The target is 5-hydroxyisourate hydrolase from Actinomycetota.

Target sequence: MSKLSTHILNTSNGLPAAGVKVTYRANGVIVASALTNSDGRVENLLNGAALTTGKHTLTFEVSGYFAAQEQESFFSDINVDFLVNDLNRNYHVPLLLSPFSFTTYRGS

Starting nanobody, numbered sequentially along the chain: QLQLVESGGGLVQAGGSMRLSCAASGTLDNYFIGWHRQAPGKQRELVAKIILDTIDYDDSVKGRFTISRDNTKNTVYLQMNSLKVEDTAVYYCAAIDLDDISKRYWGQGTQVTVSS

Co-folded model of the target and the binder:
Amino acid sequence: MSKLSTHILNTSNGLPAAGVKVTYRANGVIVASALTNSDGRVENLLNGAALTTGKHTLTFEVSGYFAAQEQESFFSDINVDFLVNDLNRNYHVPLLLSPFSFTTYRGS
Amino acid sequence: QLQLVESGGGLVQAGGSMRLSCAASGTLDNYFIGWHRQAPGKQRELVAKIILDTIDYDDSVKGRFTISRDNTKNTVYLQMNSLKVEDTAVYYCAAIDLDDISKRYWGQGTQVTVSS
């Protein structure tokens, strides 16, 4: 079974970002929502669903996370759209997050 | 496991300059690289970072500090100019594996003391 995972690191302090809500949509349809665990991870957002081709979206609700840290942030939600063309692999989409910038990429 | 060793700290007068080095035991390709500092009674803060090909700085050090690396020596540098008393801290080099960001490595730290 393929996996879709994410991992959020707070790059301003170098620690995992726990308790961030991540919502996964496949071709516009919500498949799952989960909170990042104490290591900043969501291990599998497919939630038993088969991986499909097409447009996929992760939405990271980061404003509540920064508000809980009493930290100003530019972002409310961060949306990352990506394409899935190979159904026989895992997908890992990390987020390196700071209050006024982020980096994302296809991880291994 | 990647090991990091900081060096180059010490005492410097305000307005002066200092260069910190962070020697890695292996390649730093595909790592988030950062310099953090912790002043007495304060939380650790990131002051400079390299992520892939992007470099960024905390606002408190922009224009004064420069992060760089030498991939042939597996070494990261922090050039600190126009130093202020408030820059006094222990400085830590950090590396985070971009393939598995649970793998985080820290050096032991090097003390920087800026006197007036």

Every structure and change in binding described here is a prediction rather than a measurement.

Predicted binding of the target after I101→Y improves greatly. The starting nanobody cannot be placed reliably on the target, but this mutant can. Its new CDR3 tyrosine lies against target H7, I8, L9, P94 and L96 and hydrogen-bonds to target Y105. A ring with a polar tip plausibly suits this largely hydrophobic patch. The mutant becomes the best design so far, the reference for what follows.

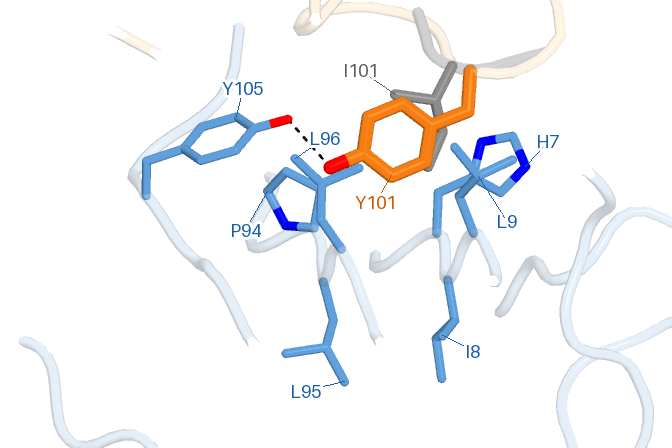
I101→Y beside target H7, I8, L9, P94, L96 and Y105, with the old side chain gray, the new one orange and target residues blue. These views use one predicted model apiece and draw its polar contacts as dashes; the description keeps to bonds found in a majority of the models.

Think of I51→Y as an upgrade to predicted binding. In CDR2, isoleucine touches target L96 and T103, while tyrosine touches target L96 and T11. Other contacts rearrange: binder F32 gains target L9, binder L46 moves from target T11 to N13, and binder K49 replaces binder H36 in hydrogen-bonding to the target's T11 backbone. The benefit may lie in this wider adjustment. Y51 is kept alongside Y101.

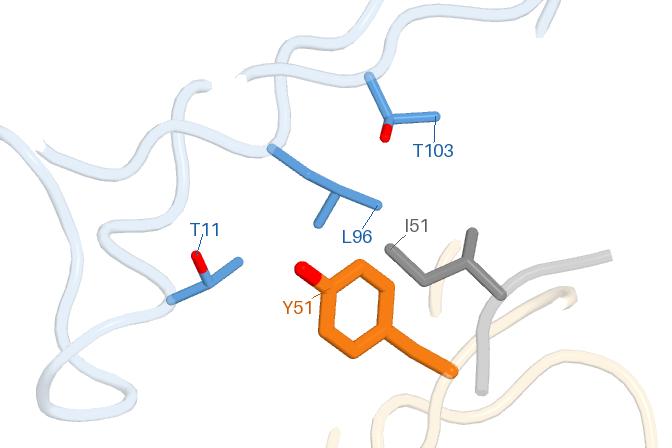
I51→Y with target T11, L96 and T103.

Y101→L: essentially no change in predicted binding. Leucine holds on to target H7, L9 and L96 but loses the hydrogen bonds to target H7 and Y105. Meanwhile, binder R104 gains a salt bridge to target D39, which may compensate. Tyrosine appears replaceable here, although it stays in the best design so far.

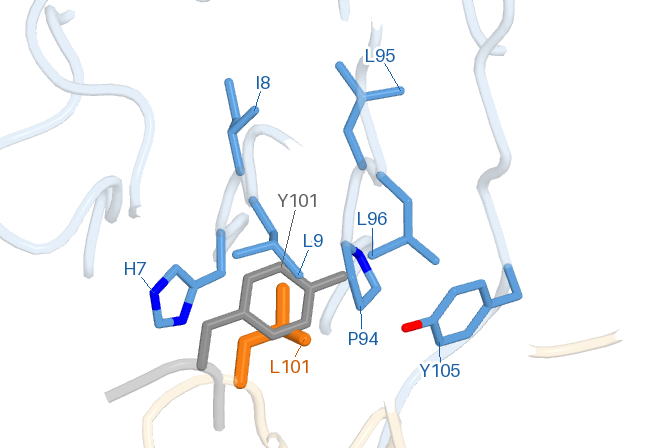
Y101→L with target H7, I8, L9, L96 and Y105.

The thing to know about Y51→P + I96→Y + R104→E is that it greatly weakens the modelled interaction. No dependable binding arrangement remains. Proline could distort the strand at binder position 51, tyrosine may crowd target L9 and G14 where binder I96 fits, and glutamate reverses the charge of an arginine that hydrogen-bonds to the target's G14 backbone. Any could be responsible, and none is kept.

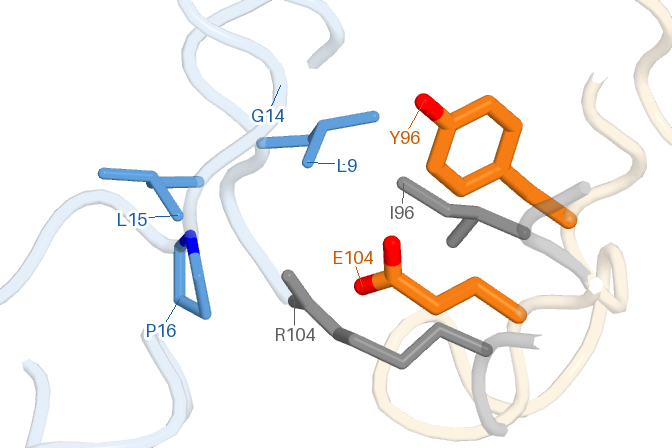
I96→Y and R104→E with target L9, G14 and P16.

Computed binding after L98→Y + D99→L + D100→Q deteriorates sharply. In the best design so far, binder L98 contacts target L96 and Y105, binder D99 hydrogen-bonds to the target's S108 backbone, and binder D100 forms a salt bridge with target R41. The mutant finds no settled position, perhaps because it adds bulk to this CDR3 stretch while removing its charges.

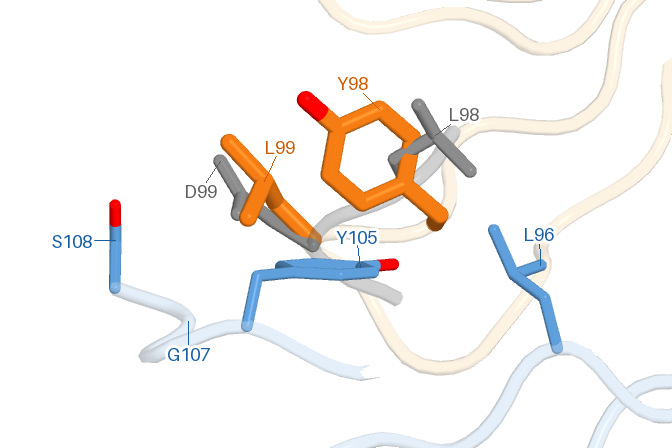
L98→Y and D99→L with target L96, Y105 and S108.

Think of F32→E + Y51→F + S102→N as a major downgrade to expected binding. The complex becomes too uncertain to read. Binder S102 has only glancing contacts to lose, and Y51 gives up just a hydroxyl, but F32 in CDR1 rests on target L9 and T11. Putting a charge against that leucine is a likely cost, though it is not tested alone.

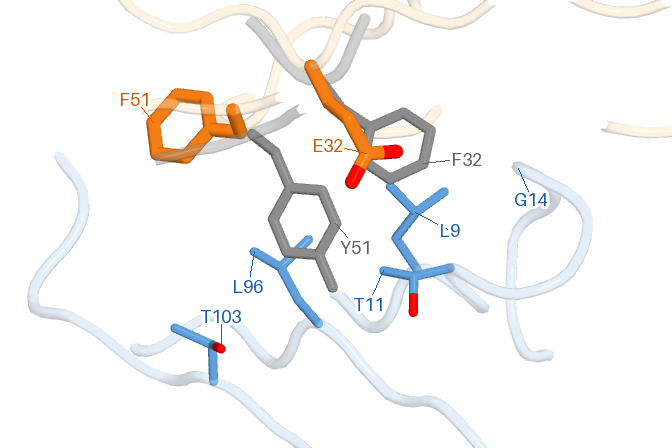
Y51→F and F32→E with target L9, T11 and L96.

Y51→I + L52→F + Y101→I: a worse binder, by prediction. Binder position 51 keeps target T11 but loses L96, while position 52 still meets target Y105. Binder I101 leaves target I8, P94, L96 and Y105 and reaches target P16, D39 and G40. Undoing both earlier gains probably explains the decline, with the phenylalanine's share unclear.

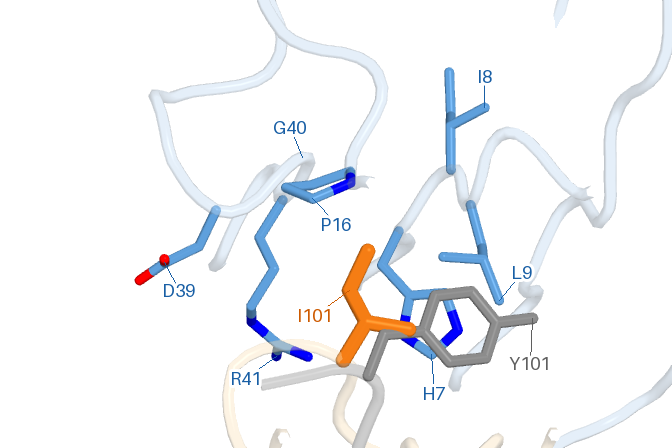
Y101→I with target H7, L9, P16, D39 and G40.

The thing to know about F32→Q + I96→L + D100→Q is that it severely weakens the predicted interaction. The original residues at binder positions 32 and 96 both cover target L9, and binder D100 pairs with target R41. Disturbing that hydrophobic cover and removing the charge pair could each help explain why no credible complex emerges.

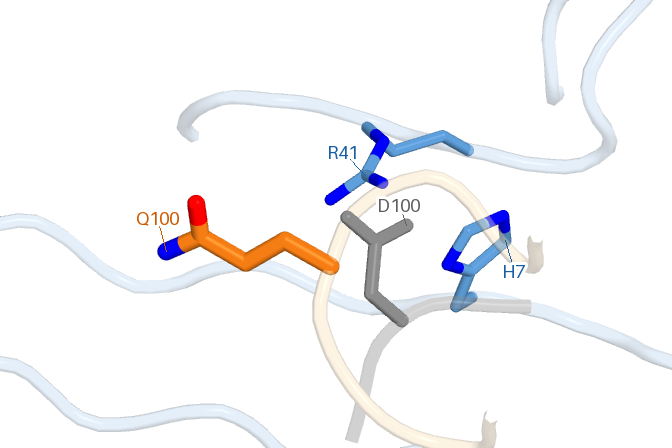
D100→Q with target H7 and R41.

Modelled binding after Y31→H + I96→V + Y101→L improves. Binder position 31 has no consistent target contact before or after, and the smaller V96 only grazes target L9 and G14. Binder L101 now sits against target H7, I8, L9 and P16. Binder F32 gains target G14, while binder R104 trades its hydrogen bond to that glycine for contact with target P16 and a salt bridge to target D39. Since Y101→L alone is neutral, one or both companion mutations appear to matter, perhaps by letting the loops settle differently. All three enter the best design so far.

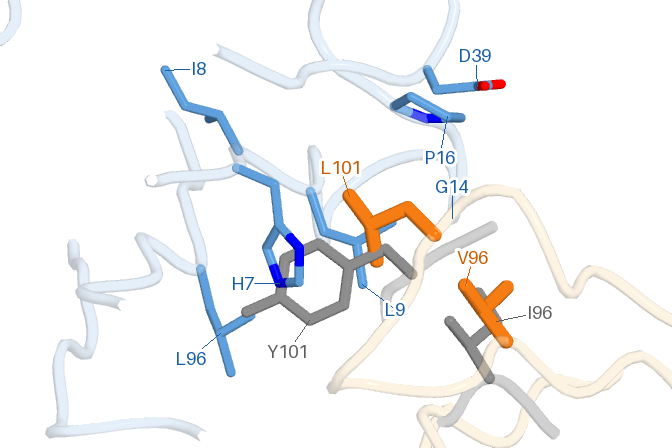
Y101→L and I96→V with target H7, I8, L9, G14 and P16.

Think of L52→Y + L98→N + L101→N as a steep downgrade to computed binding. Binder L52 rests on target Y105, binder L98 on target L96, and binder L101 on the patch around target L9. With all three replaced, the nanobody has no reliable placement. The two asparagines are probably too polar for these hydrophobic surfaces, though the larger tyrosine may also contribute.

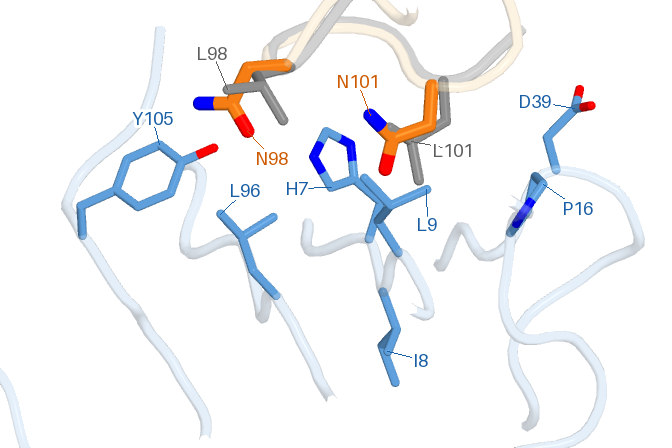
L101→N and L98→N, laid onto the earlier complex, with target H7, I8, L9, P16, L96 and Y105.

R104→W: a worse binder in the model. Tryptophan lies on target L9, T11 and G14 instead of P16 and D39. The nanobody shifts, and its F32 loses target L9 and G14. The new ring apparently cannot make up for the lost salt bridge and displaced packing.

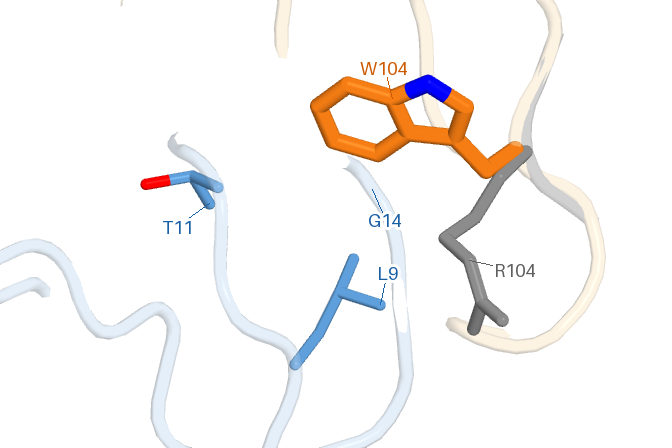
R104→W with target L9, T11 and G14.

The thing to know about R104→P is that it greatly weakens the expected interaction. Proline also gives up target P16 and D39, and merely brushes target G14. Again the nanobody moves, taking its F32 from target L9 and G14 to target L96. Proline may cost more than tryptophan because it offers little replacement contact and constrains the CDR3 backbone.

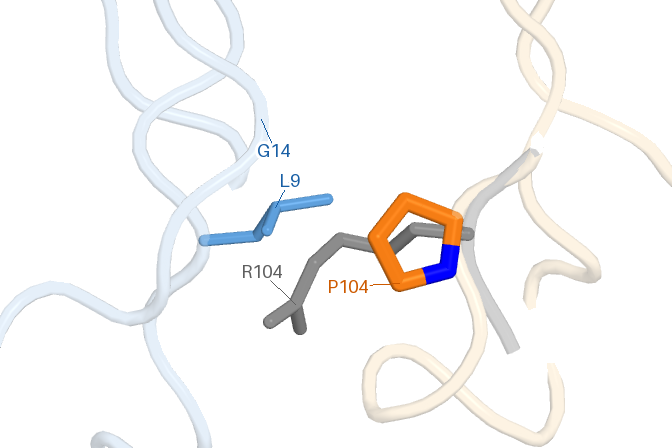
R104→P with target L9 and G14.

Predicted binding after I33→L + Y51→V + D53→G deteriorates. Valine at binder position 51 loses target T11 and scarcely reaches target L96. Binder positions 33 and 53 make no lasting target contact in either version, so any effect from them is presumably indirect, through loop shape or flexibility.

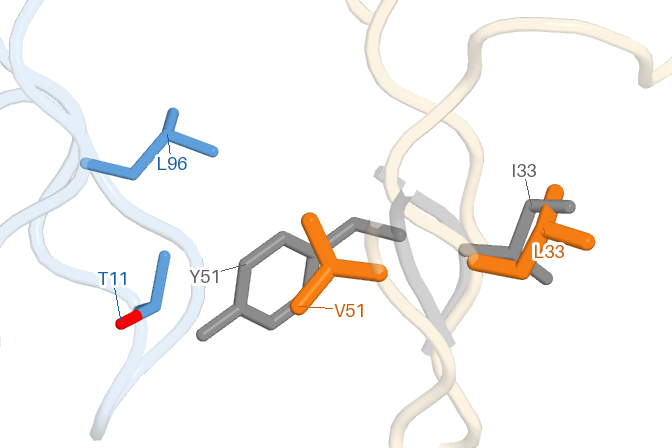
Y51→V and I33→L with target T11 and L96.

Think of Y51→V alone as a neutral mutation for modelled binding. Valine only skims target L96 and T103, and the nanobody shifts, pulling its F32 off target L9 and G14. New contacts may compensate: binder H36 and L46 engage target T11, and binder K49 hydrogen-bonds to target S101. This suggests that the previous mutant's decline involves I33→L, D53→G or both. The best design so far keeps Y51.

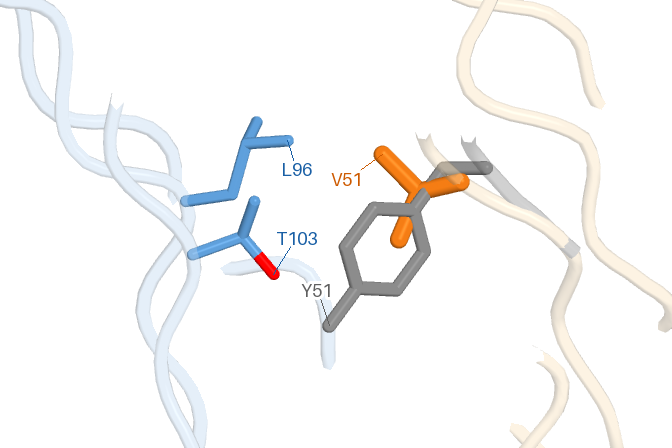
Y51→V with target L96 and T103.

L98→V + D99→N + D100→E: a far worse binder, as computed. Binder L98 touches target L96 and makes backbone hydrogen bonds to target H7 and Y105, binder D99 meets target S108, and binder D100 now only grazes target H7. Each replacement is conservative, yet together they leave no trustworthy complex, suggesting that this CDR3 stretch needs a precise shape.

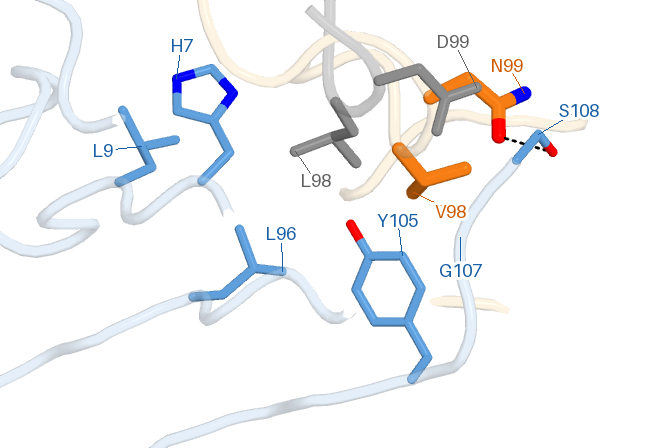
L98→V and D99→N with target H7, L96, Y105 and S108.

The thing to know about Y51→I is that it weakens the predicted interaction. Isoleucine keeps target L96 but exchanges target T11 for T103. As the nanobody shifts, its F32 loses target L9 and G14, and its L46 moves from target N13 to T11. Valine suffers similar losses without a penalty, so the contacts do not fully explain the difference.

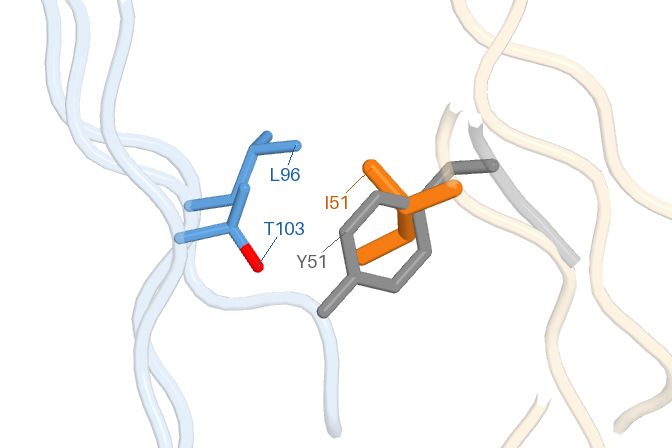
Y51→I with target L96 and T103.

The best design overall carries Y31→H + I51→Y + I96→V + I101→L relative to the start. It is predicted to bind far better than the starting nanobody, with moderate confidence in its interface.

Final sequence: QLQLVESGGGLVQAGGSMRLSCAASGTLDNHFIGWHRQAPGKQRELVAKIYLDTIDYDDSVKGRFTISRDNTKNTVYLQMNSLKVEDTAVYYCAAVDLDDLSKRYWGQGTQVTVSS

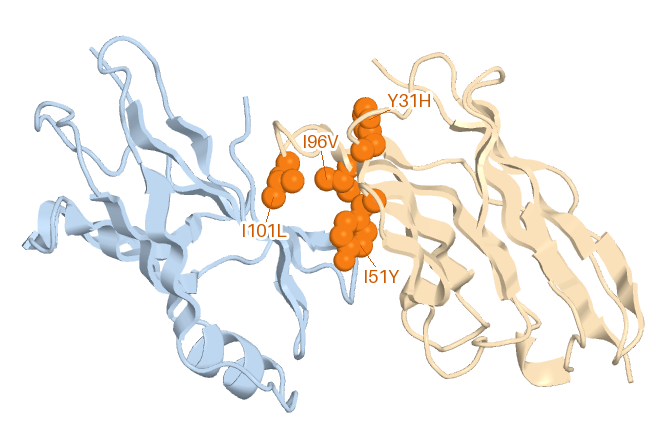
The final complex, with the target pale blue, the binder pale orange and side chains that differ from the start as orange spheres.

The predictions favor a binder that covers the target's strand surface around H7, L9 and L96 with hydrophobic side chains. Binder position 101 does better with leucine or tyrosine than with isoleucine, supported by binder F32 on target L9, binder L98 on target L96 and binder L52 on target Y105. At binder position 51, tyrosine spans target T11 and L96, valine is tolerated, and isoleucine is disfavored. Arginine at binder position 104, paired with target D39, is preferred to tryptophan and especially to proline. Binder H31 and V96 are favored only as part of a combination with L101.

The remaining warnings come from combined mutations, so they are less specific: the predictions argue against polar or charged replacements at binder positions 32, 98 and 101, extra bulk at 96, a negative charge at 104, and even conservative rewriting of binder L98, D99 and D100 together.